Student: The target is a bacterial helix-turn-helix protein, possibly a single domain of it: MADRSPSARTPPAKPARRAPNNVQRLREEQLLTKAELARKAGVSPLTVTRIEHGLECRVDTKRKIILALGLTPSDRRKVFGPSPGGRLS

The starting design is a 66-residue minibinder: QDIIERYEDRMEHEMDEREHRRIFEEFLRELRRRDGRRYREMMREVERTGDWLDAFVRLYIRWMAQ

The two are predicted to dock like this:
Amino acid sequence: MADRSPSARTPPAKPARRAPNNVQRLREEQLLTKAELARKAGVSPLTVTRIEHGLECRVDTKRKIILALGLTPSDRRKVFGPSPGGRLS
Amino acid sequence: QDIIERYEDRMEHEMDEREHRRIFEEFLRELRRRDGRRYREMMREVERTGDWLDAFVRLYIRWMAQ
């Protein structure tokens, strides 16, 4: 069995798949550390750190974060939507 | 599945900060055995940031973008 594949050109570095959100801003407005938010939400500090870097998280994790910030699920876009300033980070 | 993905999954499901650190130490031992280049990259990032959890997430993002 022989397999001959031409070498592929390496493209430029691809951006990581991240979706900006407002978790860090809202957390800091409440003067909470990442560990404090994590405890309130019932998630690990890793989970908070990931979310603040814009990585995807499960819907149930989003709900936990929203509630820990003192908001309701109807505020999901306030937390996981674009910033009021309209600039993506 | 990449080594860092497996350990990220384990940490995501762990609430206890002491267990978090224990999982990270296990990750470093496995990484050192299987990918010395990435191990050294991780250790440099931990030193640079002074925050192993932030370093872990930053390199997770970097490595998964490759």
């Amino acid at each position: 069995m022989a397999d001959r594949s031409p070498s592929a050109r390496t493209p430029p570095a691809k951006p990581a798949r991240r979706a900006p959100n407002n978790v860090q801003r809202l957390r800091e407005e409440q003067l909470l550390t990442k560990a404090e938010l994590a405890r309130k939400a019932g998630v690990s500090p890793l989970t908070v750190t990931r979310i603040e870097h814009g990585l995807e998280c499960r819907v149930d994790t989003k709900r936990k974060i929203i509630l820990a910030l003192g908001l309701t699920p109807s505020d999901r876009r306030k937390v996981f939507g674009p910033s009021p300033g309209g600039r993506l980070s | 599945q990449d080594i860092i993905e497996r350990y990220e999954d384990r940490m995501e499901h762990e609430m206890d900060e002491r267990e978090h650190r224990r999982i990270f130490e296990e990750f470093l031992r496995e990484l050192r055995r299987r990918d010395g280049r990435r191990y050294r990259e991780m250790m440099r990032e931990v030193e640079r940031t002074g925050d192993w959890l932030d370093a872990f997430v930053r390199l997770y993002i970097r490595w998964m973008a490759q």

What is the site like?

Tutor: It includes the target's Gly42, Val43 and Ser44 loop and the helix carrying Pro45, Leu46, Thr47, Thr49, Arg50 and His53. Around these lie its helical Lys34, Ala35 and Arg39 and its loop residues Lys14, Pro15 and Leu55. The structures and binding effects we discuss may be plausible, but all are computed rather than measured.

Student: Each variant is compared with its parent, the best design so far. What do the binder mutations M11V and I61W do?

Tutor: Predicted binding is weaker. In binder helix 1, Met11 rests against target Leu46, which valine hardly reaches. In helix 4, Ile61 meets target Arg18, His53 and Leu55, whereas tryptophan meets Ala16 and Leu55. Binder Tyr60 also loses target Leu55. Either mutation could be responsible.

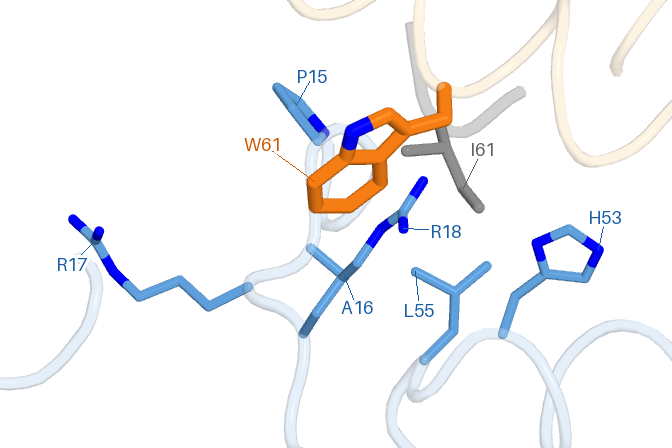
I61W near target Ala16, Arg18, His53 and Leu55, with the old side chain gray, the new one orange and target residues blue. Here and below, any dashes link polar atoms that lie close in one sampled model; only those that persist from model to model count as bonds in the text.

Student: What about M15G with I61E?

Tutor: This also weakens predicted binding. The binder's loop residue Met15 lies against target Val43 in the parent. Both mutations remove nonpolar surface, which may matter, but the variant cannot be placed reliably, so its contacts are unknown.

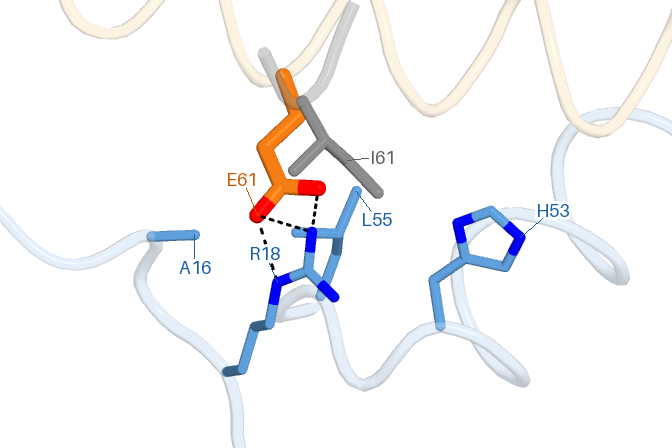
I61E with target Ala16, Arg18, His53 and Leu55.

Student: And V57H alone?

Tutor: Predicted binding is far weaker. Binder Val57, in helix 4, nestles among target Thr49, Arg50 and His53. No dependable pose emerges with histidine, so I can only infer that its larger, polar ring fits badly.

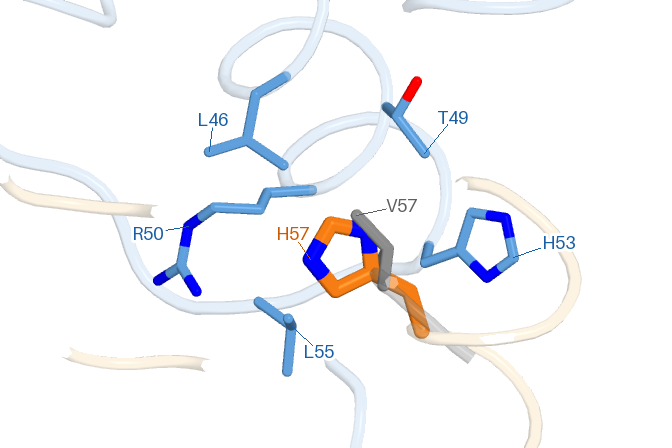
V57H among target Leu46, Thr49, Arg50 and His53.

Student: How does M15H with Y60F fare?

Tutor: Predicted binding is about the same, so the starting design remains the parent. Binder His15 gives up methionine's contact with target Val43 and finds no steady partner. Phe60 lies against target Leu55 as tyrosine does, suggesting that the hydroxyl matters little.

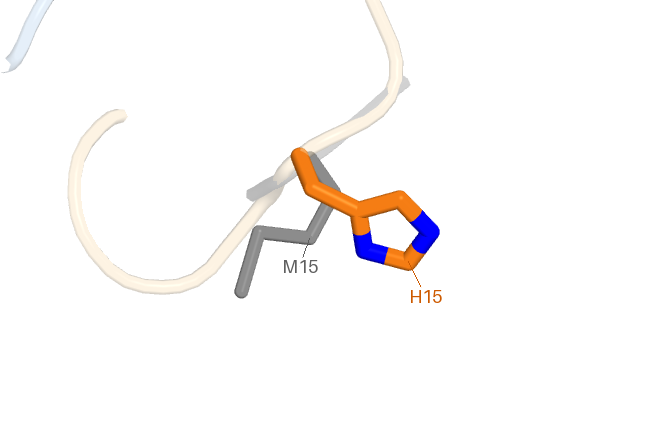
M15H with the old binder laid onto the new pose, and no target residue close enough to draw.

Student: Suppose M15H comes with E8S instead?

Tutor: Predicted binding is far stronger, and this becomes the parent. In binder helix 1, Glu8 forms a salt bridge with target Arg50, while serine only brushes Arg50 and Leu46. His15 now meets target Ser44 as well as Val43, and binder Glu17 gains a salt bridge with target Arg39. The previous variant hints that E8S matters, alone or with His15, but neither mutation is isolated. Evidently a design can give up a salt bridge and still improve.

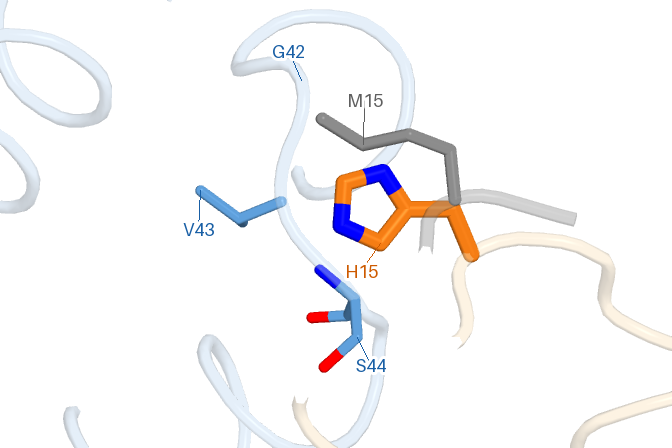
M15H beside target Gly42, Val43 and Ser44.

Student: From that parent, what do Y60F and I61E do?

Tutor: They weaken predicted binding. Either ring at binder position 60 only grazes target Arg50. Glu61 keeps target Leu55 but loses Arg18 and His53, perhaps because a charged group replaces isoleucine's packing surface poorly. Elsewhere, binder Ser8 gains a hydrogen bond to target Arg50, while binder Glu17 loses its salt bridge.

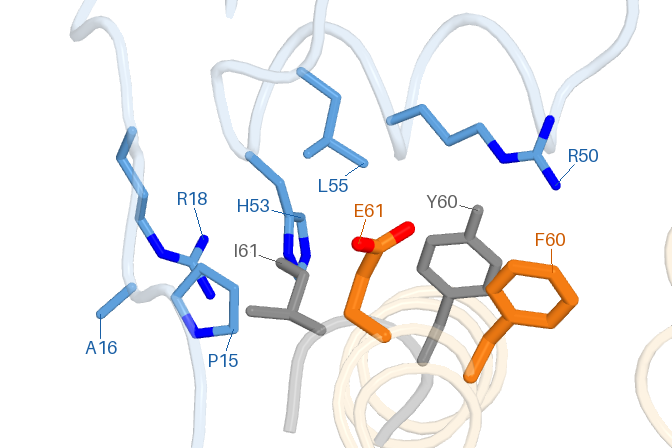
I61E and Y60F with target Arg18, Arg50, His53 and Leu55.

Student: What happens with M11E and V57T?

Tutor: Binding is predicted to be far weaker. Glu11 still meets target Leu46, and Thr57 keeps valine's neighbors, but binder His15, His20 and Leu53 lose contact with target Ser44, Leu46 and Thr49, respectively. Both mutations put polar groups into nonpolar positions, and stripping water from them is a likely cost.

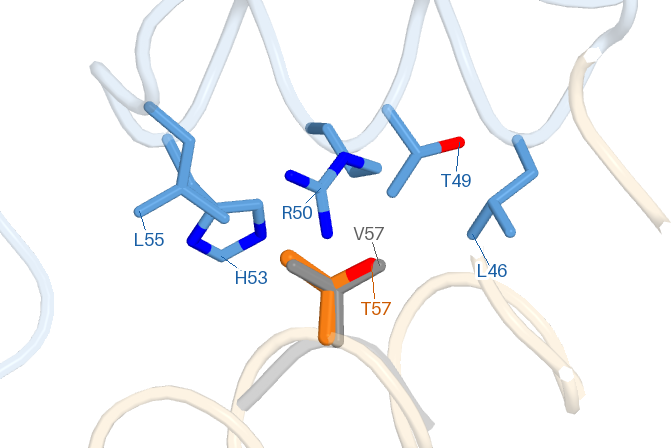
V57T among target Leu46, Thr49, Arg50 and His53.

Student: And L53Q with V57L?

Tutor: Again, predicted binding is far weaker. In the parent, binder Leu53 covers target Pro45, Leu46 and Thr49, one helical turn from binder Val57. The variant has no trustworthy pose, so added polarity at 53 and crowding at 57 are only possible explanations.

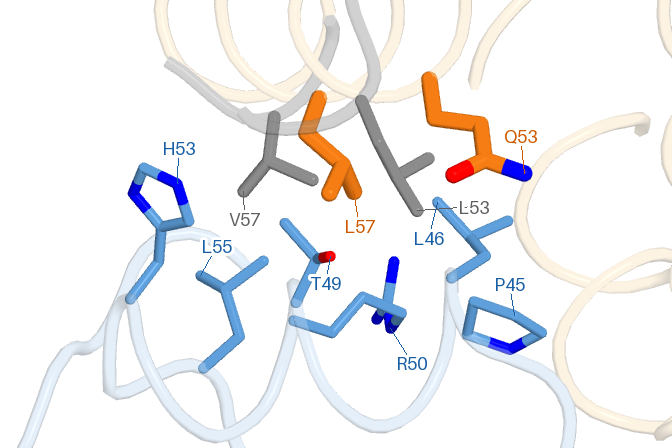
V57L and L53Q with target Pro45, Leu46, Thr49, Arg50 and His53.

Student: What does E12V do?

Tutor: It strengthens predicted binding and is carried forward. Glu12, in binder helix 1, only skims target Ser44, Leu46, Thr47 and Arg50 in this parent. Valine settles against Leu46, probably a better match for that hydrophobic side chain than a carboxylate is.

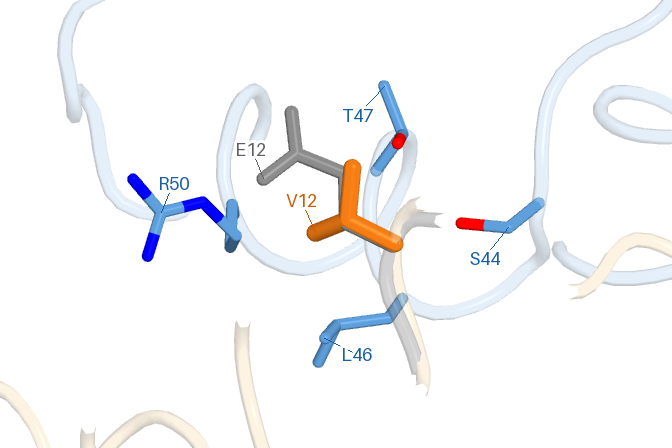
E12V near target Ser44, Leu46, Thr47 and Arg50.

Student: How about H15N with I61Q?

Tutor: Predicted binding comes out weaker. Asn15 keeps target Val43 and makes hydrogen bonds to the backbone of Gly42 and Ser44. Gln61, like glutamate, keeps target Leu55 but loses Arg18 and His53. Poorer packing there may outweigh the new hydrogen bonds.

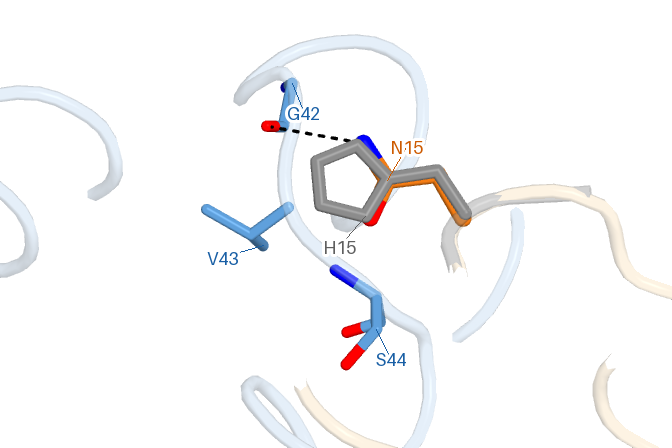
H15N beside target Gly42, Val43 and Ser44.

Student: And V12A together with F56I?

Tutor: The pair makes predicted binding far weaker. Binder Val12 and Phe56, the latter in helix 4, both press against target Leu46. Ala12 merely grazes target Arg50, and Ile56 has no stable partner. Binder His15 and His20 lose contacts too, although Glu17 gains target Pro45 and binder Asp54 gains a salt bridge to target Lys34. Uncovering Leu46 plausibly outweighs those gains.

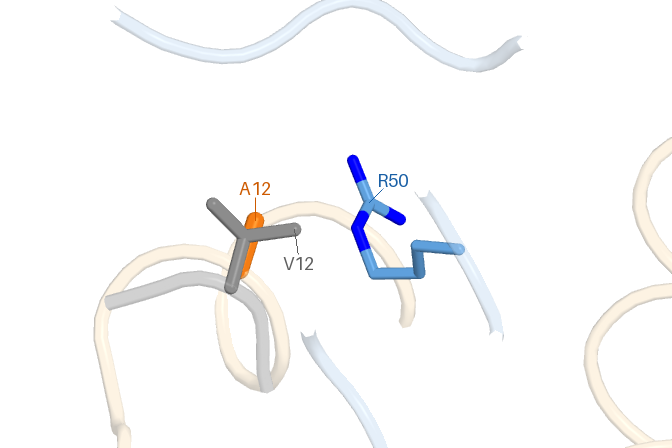
V12A near target Arg50, with the old binder laid onto the new pose.

Student: What comes of M11L and H20S?

Tutor: Predicted binding is stronger, and both mutations enter the parent. Leu11 keeps methionine's contact with target Leu46 and adds a backbone hydrogen bond to Ser44. In binder helix 2, His20 lies against target Pro45 and Leu46, while serine scarcely reaches Pro45. The pair may let helix 1 seat better, but their contributions cannot be separated.

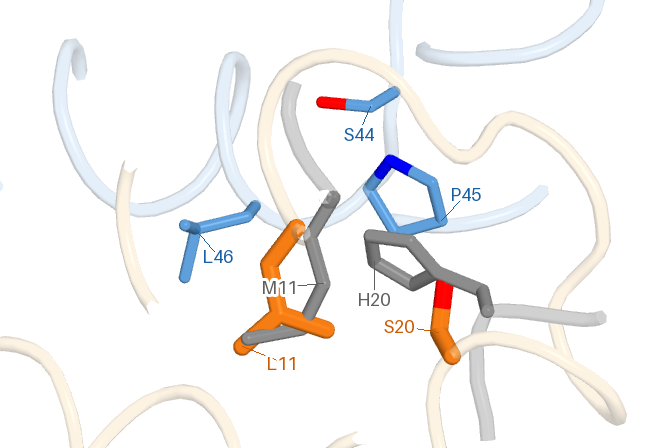
M11L and H20S with target Ser44, Pro45 and Leu46.

Student: What about V57L with Y60M?

Tutor: Far weaker binding is predicted. Leu57 retains target Thr49, Arg50 and His53 but loses Leu46, and Met60 loses tyrosine's contacts with target Pro15 and Leu55. Both variants containing Leu57 fare badly, suggesting a shape mismatch, though each carries another mutation.

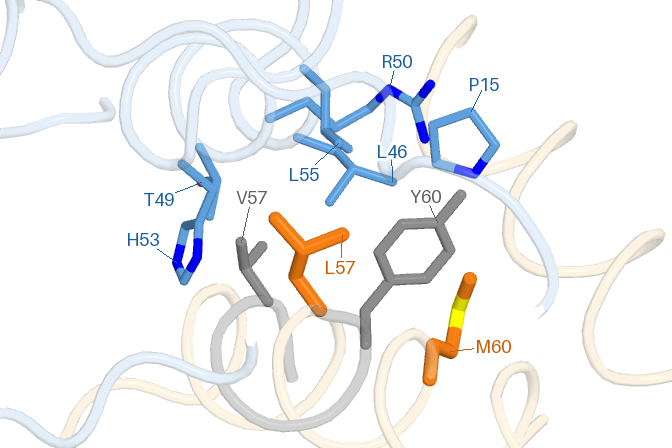
V57L and Y60M with target Pro15, Leu46, Thr49, Arg50, His53 and Leu55.

Student: What is the effect of E17D?

Tutor: Predicted binding is essentially unchanged, and the parent stays. Glu17, in binder helix 2, lightly touches target Ala35 and Arg39, whereas aspartate forms a salt bridge with Arg39. Competition from water may leave that pairing little net value.

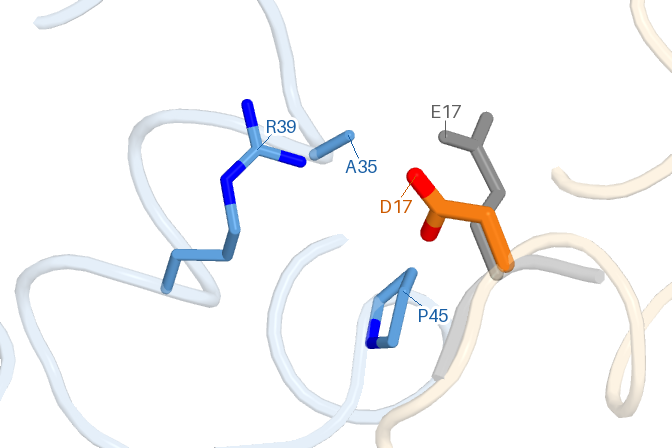
E17D near target Ala35, Arg39 and Pro45.

Student: And D2R with H15D?

Tutor: They leave predicted binding about level, so neither is kept. Binder position 2 has no lasting target contact with either charge. Asp15 keeps target Val43 and swaps histidine's packing against target Ser44 for a hydrogen bond to its backbone, apparently an even trade.

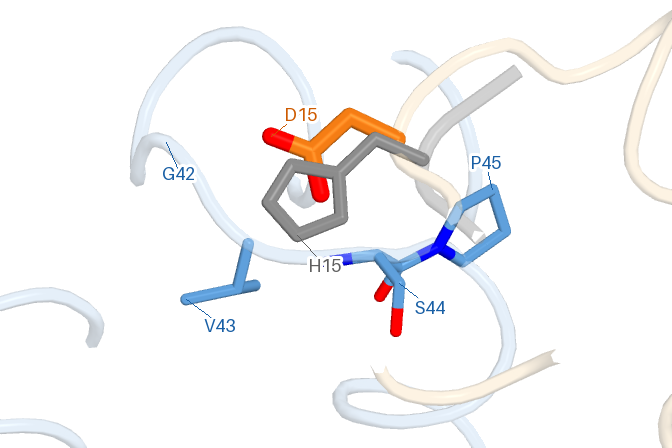
H15D beside target Gly42, Val43, Ser44 and Pro45.

Student: What if H15G removes that side chain?

Tutor: Predicted binding hardly changes, and the parent keeps His15. Glycine loses the packing against target Val43 and Ser44, just brushing Ser44 and Pro45. That suggests the side chain contributes little in this design.

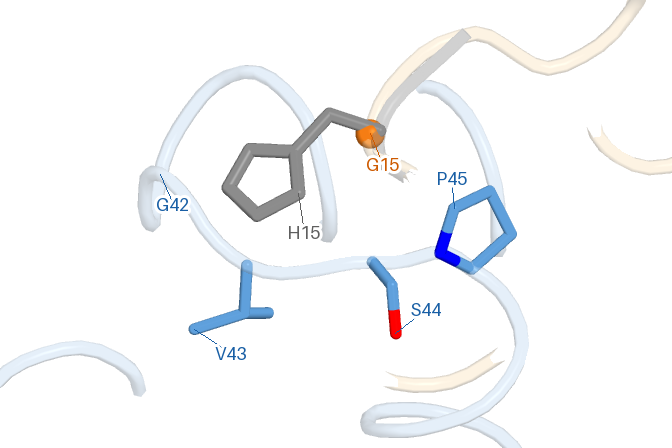
H15G with target Gly42, Val43, Ser44 and Pro45.

Student: How does E17Q compare?

Tutor: It is about equal in predicted binding and is not adopted. Glutamine rests against target Ala35, which glutamate only skims, and binder Ile61 picks up target Ala16. A negative charge at binder position 17 seems unnecessary.

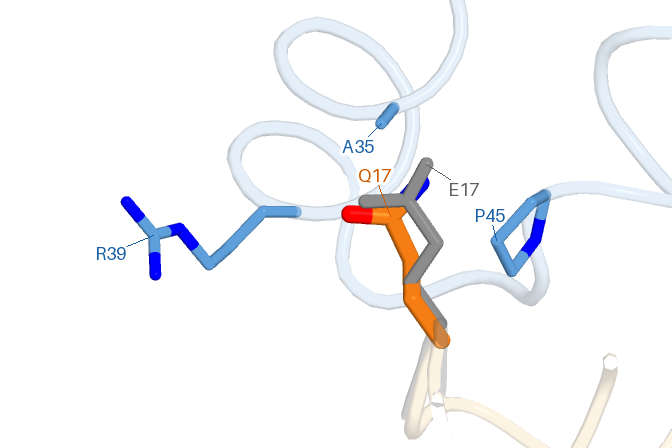
E17Q near target Ala35, Arg39 and Pro45.

Student: And D54E?

Tutor: Predicted binding is similar, so Asp54 stays in binder helix 4. Glutamate preserves the hydrogen bond to target His53, adds packing against it and reaches target Lys34 for a salt bridge. The contacts do not explain why this brings no gain.

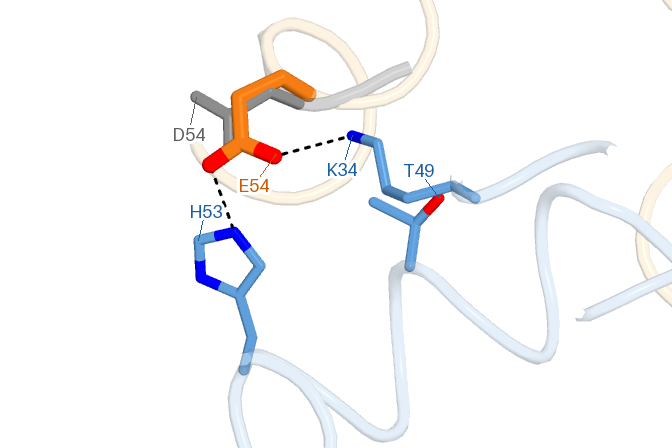
D54E with target Lys34, Thr49 and His53.

Student: What does I61L do?

Tutor: It leaves predicted binding much the same, and Ile61 is retained. Leucine keeps target Leu55 and exchanges His53 for Arg18, so a similarly sized hydrophobic residue appears acceptable.

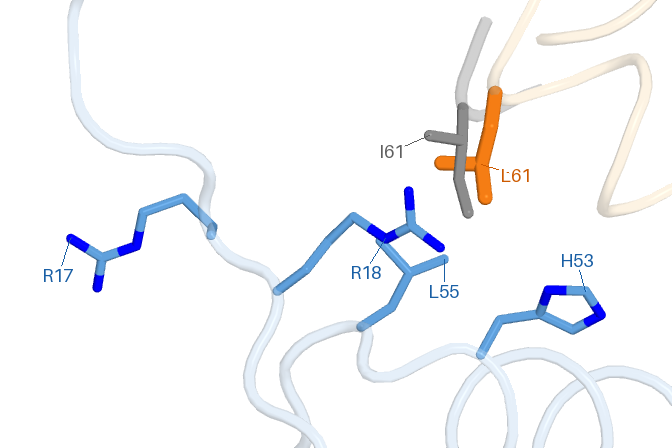
I61L near target Arg17, Arg18, His53 and Leu55.

Student: Which design is best overall?

Tutor: The one carrying E8S, M11L, E12V, M15H and H20S. Its predicted binding is far stronger than the starting design's, and its interface is modelled with confidence. Its sequence is: QDIIERYSDRLVHEHDERESRRIFEEFLRELRRRDGRRYREMMREVERTGDWLDAFVRLYIRWMAQ

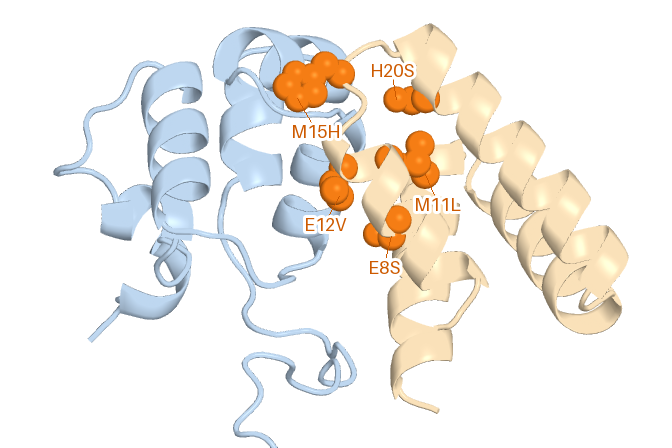
The whole final complex, with the target pale blue, the binder pale orange and side chains that differ from the start as orange spheres.

Student: So what does this target want from a binder?

Tutor: The predictions favor hydrophobic cover for target Leu46, supplied by binder Leu11, Val12, Leu53, Phe56 and Val57. Small, nonpolar valine seems especially suited to position 57, where it also meets target Thr49, Arg50 and His53. Further along, they favor an aromatic ring at binder position 60, against target Pro15 and Leu55, and isoleucine or leucine at 61.

Around that core, the best design has small serines at 8 and 20, each introduced alongside another mutation. Its Ser8 and Asp54 make hydrogen bonds to target Arg50 and His53, respectively. Binder positions 15, 17 and 54 tolerate some change, and extra salt bridges at 17 or 54 bring no predicted gain.

The changes to avoid, judging mostly from paired mutations, are polar residues at binder positions 11, 53, 57 and 61, more bulk at 57 or 61, and trimming the hydrophobic side chains that surround target Leu46.